User: The target is the surface-adhesin protein E-like domain-containing protein from an Actinomycetota bacterium, possibly a single domain of it.

Target sequence: MVLLLLLVSMNVLAELNKAFESADGFAEWSSVFESVDGNETIYVDFKSIRKIGNNKVELWYLLDFKKTQQSVNYSYLSSVMHDEFDCDKKIIHMLNLSFYSANMRSGEVVWSNSNIKEKPQSIMVGTSTETVFKLACGKK

Starting nanobody, numbered sequentially along the chain: EVQLVESGGGLVQAGESLRLSCAASGSISGVLTWGWYRQPPGKQREGVAAIILGEDIVYAESVKGRFAISKANAKNTVYLQMNSLRPEDTAVYYCKVLLIGGSYWGQGTQVTVSS

The predicted pose of the binder on its target:
């Protein structure tokens, strides 16, 4: 009887462990998008969504991969982004990007930049970026 | 959906130069990495050069000082200038972009360097 209660959901326990395993600063990752081939999953930390000015919000979100991603000098299985959205102008401004050697922001940081010089860019309709934007800005 | 089209490959002699282009269809946003990979005959695909967040550039050690990656944001295009080519640079060259929520590969362009 106790053993059956422990088998309620192995997938639920795995999801909870992922949510807290990478909790550097208590991030709570919620899955919001999965690619058609299932290789890429977007997680959002909804607790990280903050209004930072007129019509602007910021958040932390994570991209997780089933297949190891190869770069020139390193490989990674997850990336963590800190972005600012202008909810009225539909503009993204990337603030922080880190690549991690293991899933769900675990393992080692293999590359990071917290002083991104990229200019803010328009968000294209029908993209995964727009999905994150709509969630962060509370739009349909 | 993003489509990448590579061009600029061909047959050249050792010591010569080629410039590869990779044009993305439509406007793209949320680019995390955009770079070049190559697959030499009988070998696994390997990284050559990449731009990270449009600013940080990394090169494979074997091409440093000879190859230069650049991008033209107004044209949604990334270039690979390949100077002082060697027979060992013979490969199919692929363009790859990683966006938030998706990665995309081009179909490749052949570069052949004869001695």

Model: All structures and binding effects here come from computation, not from experiment.

User: The first round is Leu53Phe, in the binder's CDR2. The leucine packs against target Met94, Leu97, Trp111 and Ile116. What happens?

Model: It ranks worse, and no reliable pose emerges. A rigid ring may fit this hydrophobic patch less well than leucine does.

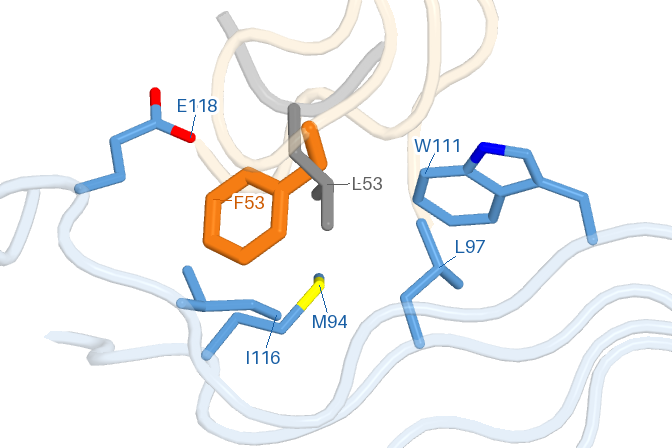
Leu53Phe by target Met94, Leu97, Trp111 and Ile116, with the old side chain gray, the new one orange and target residues blue. Each close-up shows one of several predicted models, with close polar atoms joined by dashes; some don't hold up in repeat predictions, and the text doesn't count them.

User: What about Ile100Tyr, in CDR3? The isoleucine rests on target Tyr61.

Model: Predicted affinity is lower, and the binder's placement becomes uncertain. The site may favor a compact aliphatic side chain.

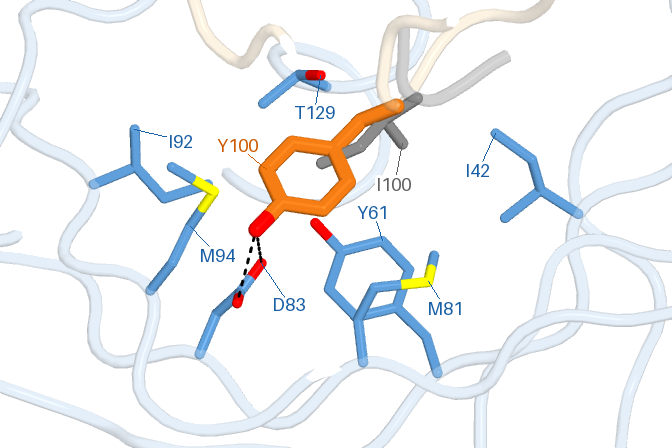
Ile100Tyr near target Tyr61, Met81 and Asp83.

User: Ile52Gly removes a CDR2 side chain that lies against target Trp111. How does it fare?

Model: The modelled interface deteriorates, with no dependable pose. Glycine probably leaves the tryptophan uncovered and loosens the loop.

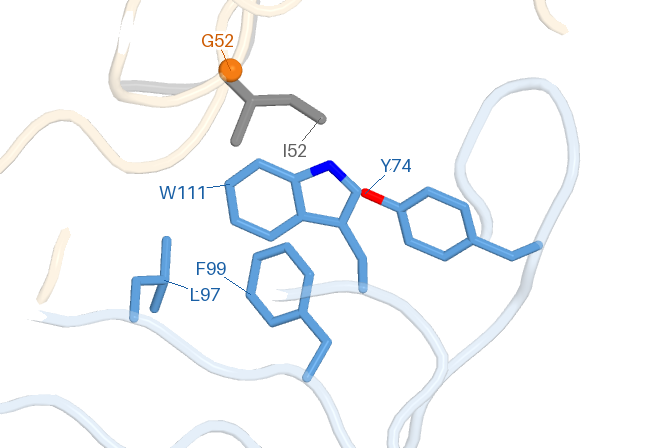
Ile52Gly with target Tyr74, Phe99 and Trp111.

User: And Val31His, in CDR1, where valine only grazes target Met94?

Model: By the model, it is less likely to bind. The pose is uncertain, and so faint an original contact doesn't explain why.

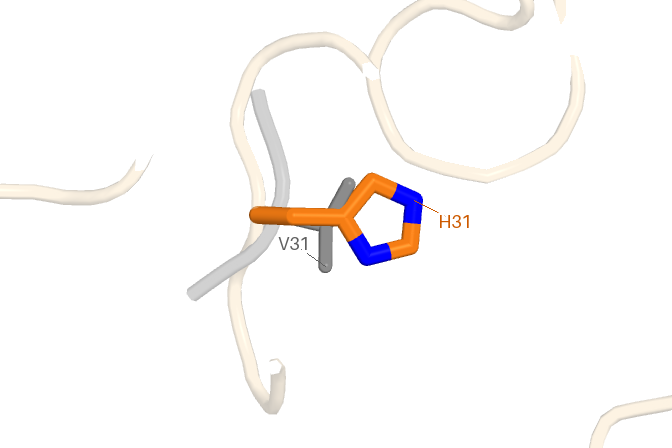
Val31His, with no target residue close enough to be drawn.

User: Next is Gly101Gln, in CDR3. The glycine brushes target Phe33, Glu40, Ile42, Leu63 and Ser128.

Model: This ranks worse and gives no trustworthy complex. With so many close neighbors, room for a side chain may be scarce.

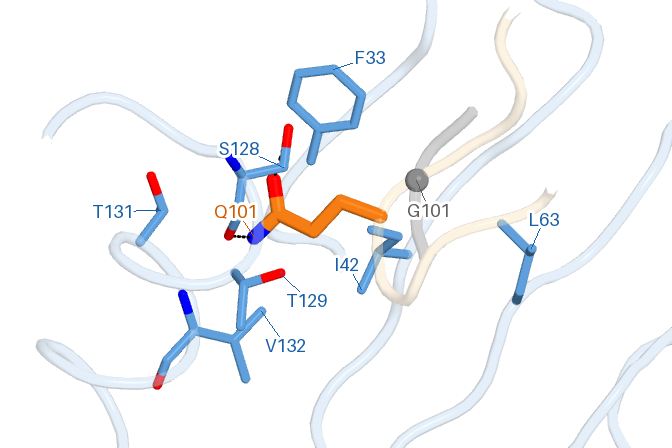
Gly101Gln among target Phe33, Ile42, Leu63 and Ser128.

User: Leu98Val shortens a CDR3 residue that packs on target Phe65, Tyr76 and Phe99. What follows?

Model: Predicted affinity drops, and the model cannot place the binder with confidence. Valine likely falls short of this aromatic cluster.

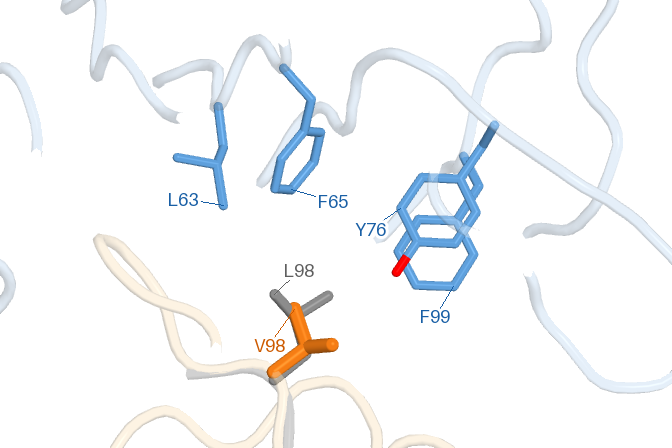
Leu98Val facing target Phe65, Tyr76 and Phe99.

User: How about Leu32Phe, in CDR1? The leucine sits against target Met81 and Leu97.

Model: The design ranks worse, again without a convincing pose. Phenylalanine is still hydrophobic, so size or shape is the likely trouble. The starting design remains the parent.

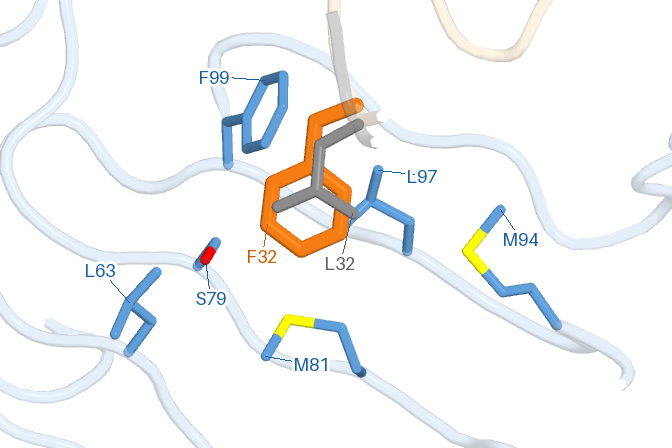
Leu32Phe beside target Met81 and Leu97.

User: What does Ile52His do to the position that touches target Trp111?

Model: It ranks far better and becomes the parent. His52 keeps the Trp111 contact, adds packing on target Tyr74 and Phe99, and hydrogen-bonds to Tyr74. Binder Leu53 also reaches target Glu118, while binder Glu55 leaves target Lys117. A polar ring seems to suit these aromatics, offering both the surface that glycine lacks and a bond that isoleucine's side chain cannot make.

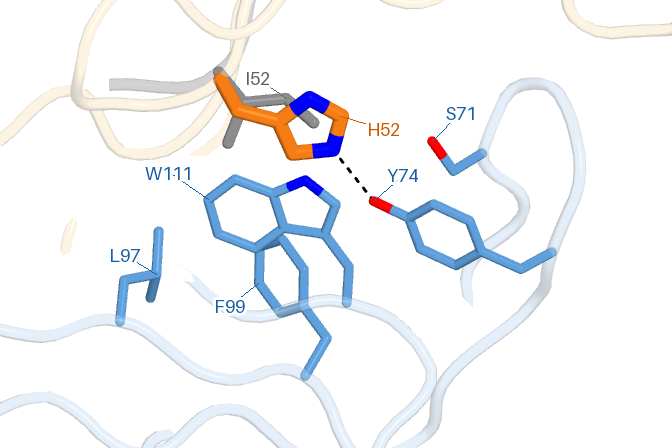
Ile52His with target Tyr74, Phe99 and Trp111.

User: Now Ile100His. In this parent, the isoleucine packs on target Tyr61 and Thr129.

Model: The modelled interface deteriorates sharply. His100 hydrogen-bonds to Tyr61 and packs on it and on target Met81 and Met94, but binder Thr33 and His52 both lose target Phe99. The ring may shift the binder at the expense of packing elsewhere.

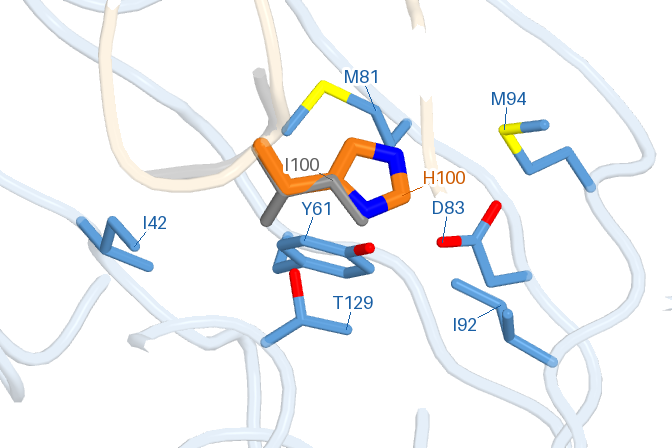
Ile100His near target Tyr61, Met81 and Met94.

User: And Gly102Leu, in CDR3, where glycine now hardly touches target Glu40?

Model: Predicted affinity is lower. Leu102 bonds to Glu40 through its backbone, but its side chain finds no packing, and binder Leu32 loses target Met81. The extra hydrophobic bulk apparently earns nothing beside an acid.

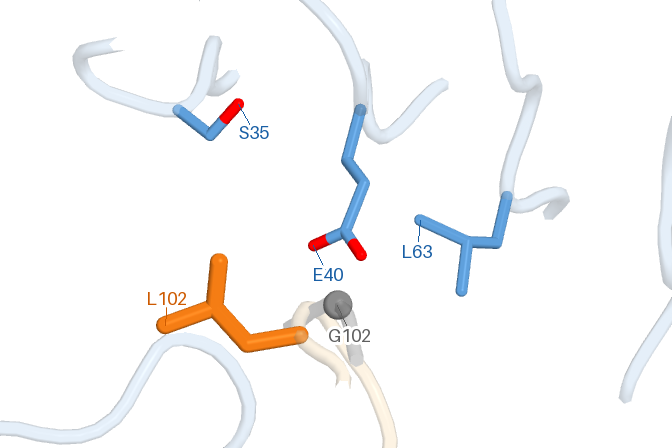
Gly102Leu by target Ser35, Glu40 and Leu63.

User: Ile100Arg puts a charge where isoleucine meets target Tyr61 and Thr129. What is the result?

Model: It ranks worse. Arg100 forms a salt bridge with target Asp83 and packs on Ile92 and Met94, but gives up isoleucine's partners. Binder His52 loses target Phe99, and binder Gly54 loses its bond to target Glu118. Like tyrosine and histidine, arginine may be too large or too polar here.

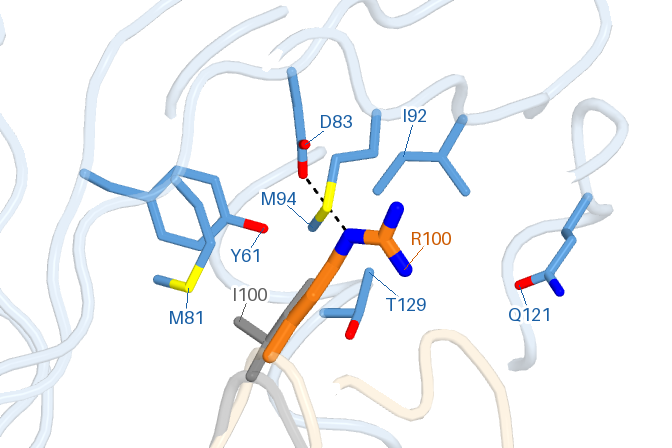
Ile100Arg with target Asp83, Ile92 and Met94.

User: What about Val58Glu, in CDR2? The valine packs against target Val72.

Model: By the model it is more likely to bind, so it is the new parent. Glu58 keeps Val72, packs on target Tyr74, and hydrogen-bonds to target Ser71 and Tyr74. Reaching those hydroxyl-bearing residues seems to outweigh the packing lost by binder His52 on Tyr74 and Phe99, and by binder Thr33 on Phe99.

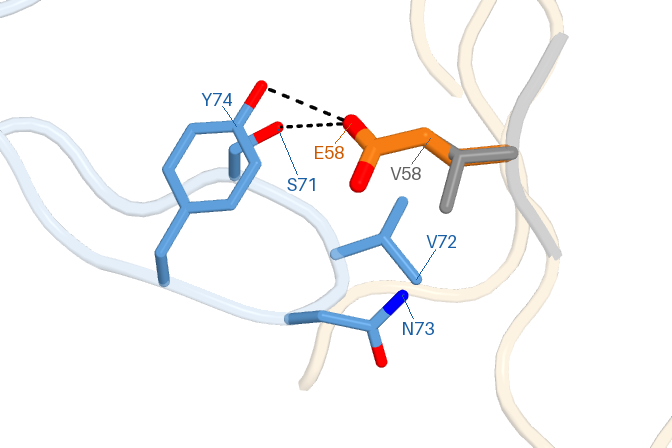
Val58Glu beside target Ser71, Val72 and Tyr74.

User: Next comes Gly30Arg, in CDR1. The glycine lightly touches target Met94 and Thr129.

Model: Predicted affinity is about the same, and the parent stays. Arg30 packs on target Ile92 and forms a salt bridge with Glu118. However, binder Gly54 loses its bond to Glu118 and binder Leu53 loses target Leu97, so gains and losses may cancel.

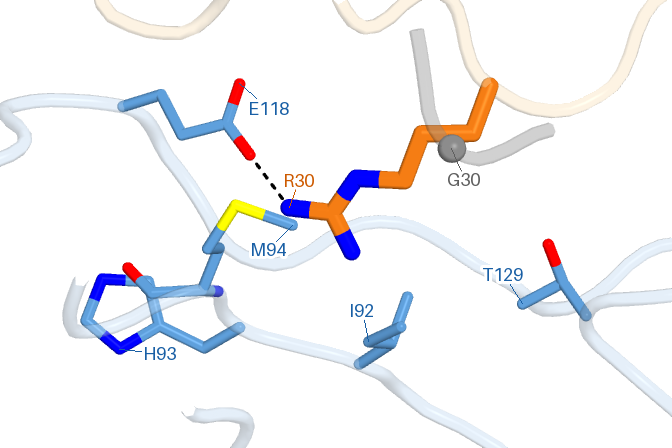
Gly30Arg near target Ile92, Met94 and Glu118.

User: How does Gly101Gln fare on this parent? The glycine skims target Phe33, Ser35, Glu40, Ile42, Leu63 and Ser128.

Model: Once more it ranks worse. This time Gln101 hydrogen-bonds to Ser128, but binder Gly102 loses the backbone bond to Glu40 that it makes in this parent. Both results suggest that the loop fits best with no side chain here.

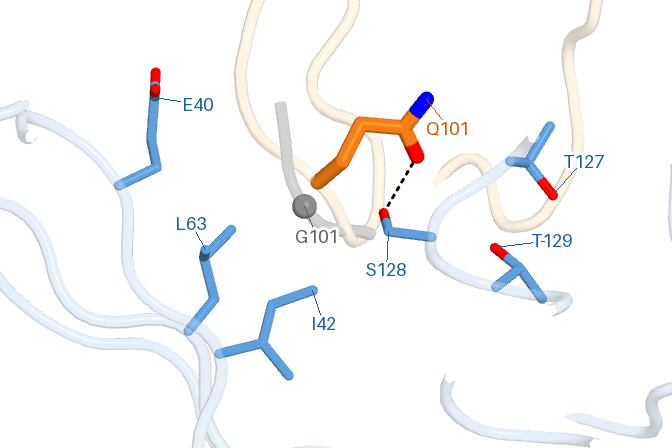
Gly101Gln among target Glu40, Ile42, Leu63 and Ser128.

User: And Ser29Lys, in CDR1? The serine packs on target Met124, Thr127 and Thr129, hydrogen-bonds to Met124's backbone, and bonds to Thr129 through its own backbone.

Model: The ranking barely moves, so the replacement is not kept. Lys29 retains only the packing on Met124. New backbone bonds, from binder Gly30 to target Gln121 and binder Tyr59 to target Asn73, may compensate.

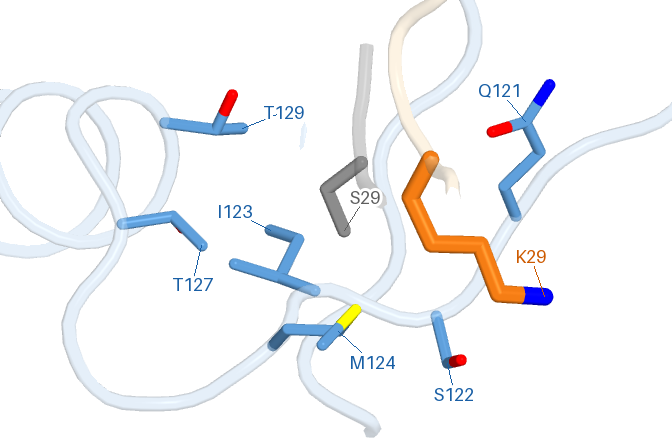
Ser29Lys by target Met124, Thr127 and Thr129.

User: Gly54Asn changes the CDR2 residue whose backbone bonds to target Glu118. What happens?

Model: The design is less likely to bind, by the model. Asn54 keeps that bond, adds others to the backbone of target Asn115 and Lys117, and packs on Ile116 and Lys117. Yet binder Ser29 loses its packing on target Met124, and binder Gly102 its bond to target Glu40. The local contacts don't explain the decline, though these distant losses hint at a shifted pose.

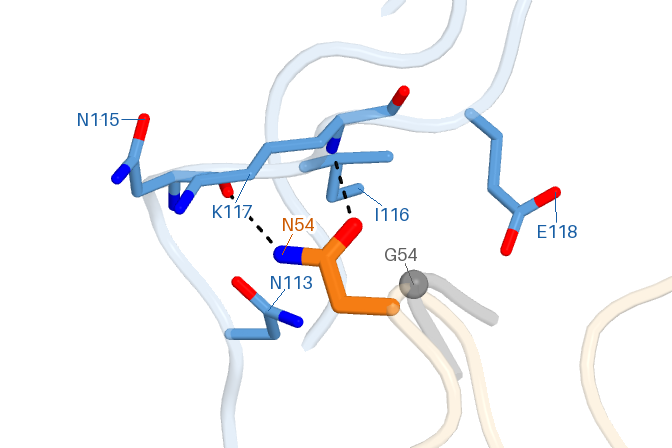
Gly54Asn with target Asn115, Ile116, Lys117 and Glu118.

User: What about Ser29Asp, at the serine that lies against target Met124, Thr127 and Thr129?

Model: The modelled interface improves, and the replacement is carried forward. Asp29 keeps the packing and the bond to Met124's backbone, while its side chain hydrogen-bonds to both threonines. Binder Ile100 regains target Thr129, though binder Gly102 loses its bond to target Glu40. A short hydrogen-bond acceptor seems to suit this site, whose hydroxyls lysine leaves unused.

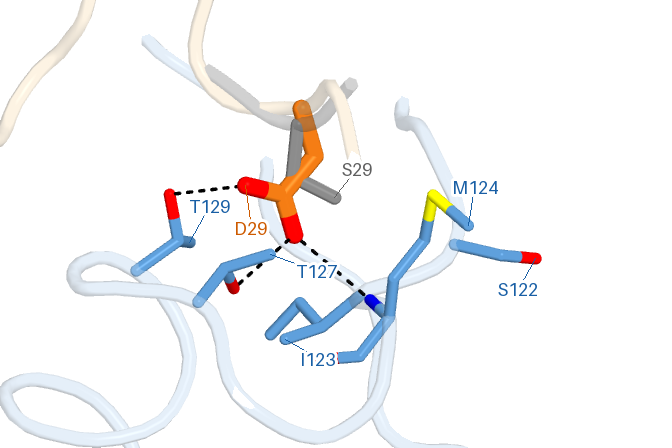
Ser29Asp beside target Met124, Thr127 and Thr129.

User: Which design is best overall?

Model: The one combining Ile52His, Val58Glu and Ser29Asp. It ranks far better than the start, and its predicted interface is confident.

Final sequence: EVQLVESGGGLVQAGESLRLSCAASGSIDGVLTWGWYRQPPGKQREGVAAIHLGEDIEYAESVKGRFAISKANAKNTVYLQMNSLRPEDTAVYYCKVLLIGGSYWGQGTQVTVSS

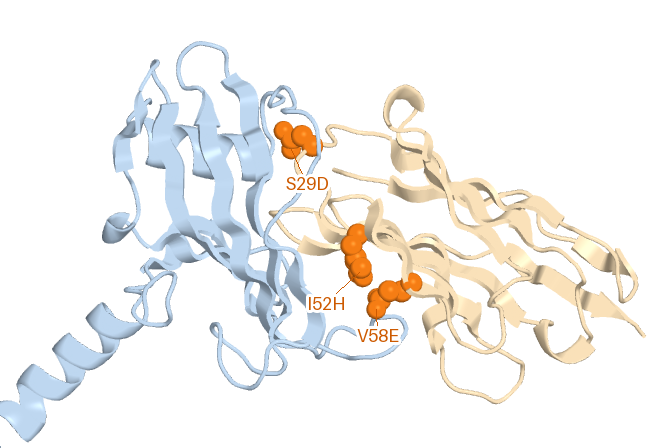
The whole final complex, with the target pale blue, the binder pale orange and the side chains that differ from the start as orange spheres.

User: So what does this target want from a binder?

Model: The predictions favor an aliphatic core: binder Leu32 on target Met81 and Leu97, Leu53 on target Met94, Leu97 and Ile116, Leu98 in the target's Phe65, Tyr76 and Phe99 cluster, and Ile100 on target Tyr61 and Thr129.

Around it, they favor polar side chains that both pack and hydrogen-bond: binder His52 at target Tyr74 and Trp111, Glu58 at target Val72 and Tyr74, and Asp29 at target Met124, Thr127 and Thr129. Binder Tyr37, Asp56, Lys71, Lys96 and Ser103, never varied, add polar links to target Gln70, Trp111, Glu118, Gln69 and Glu40, respectively.

On the binder, the predictions argue against rings at 31, 32, 53 and 100, shrinking 52 or 98, and the side chains tried at glycines 54, 101 and 102. Arginine at 30 or 100 brings no predicted gain despite its salt bridge, so a new contact is best weighed against whatever it displaces.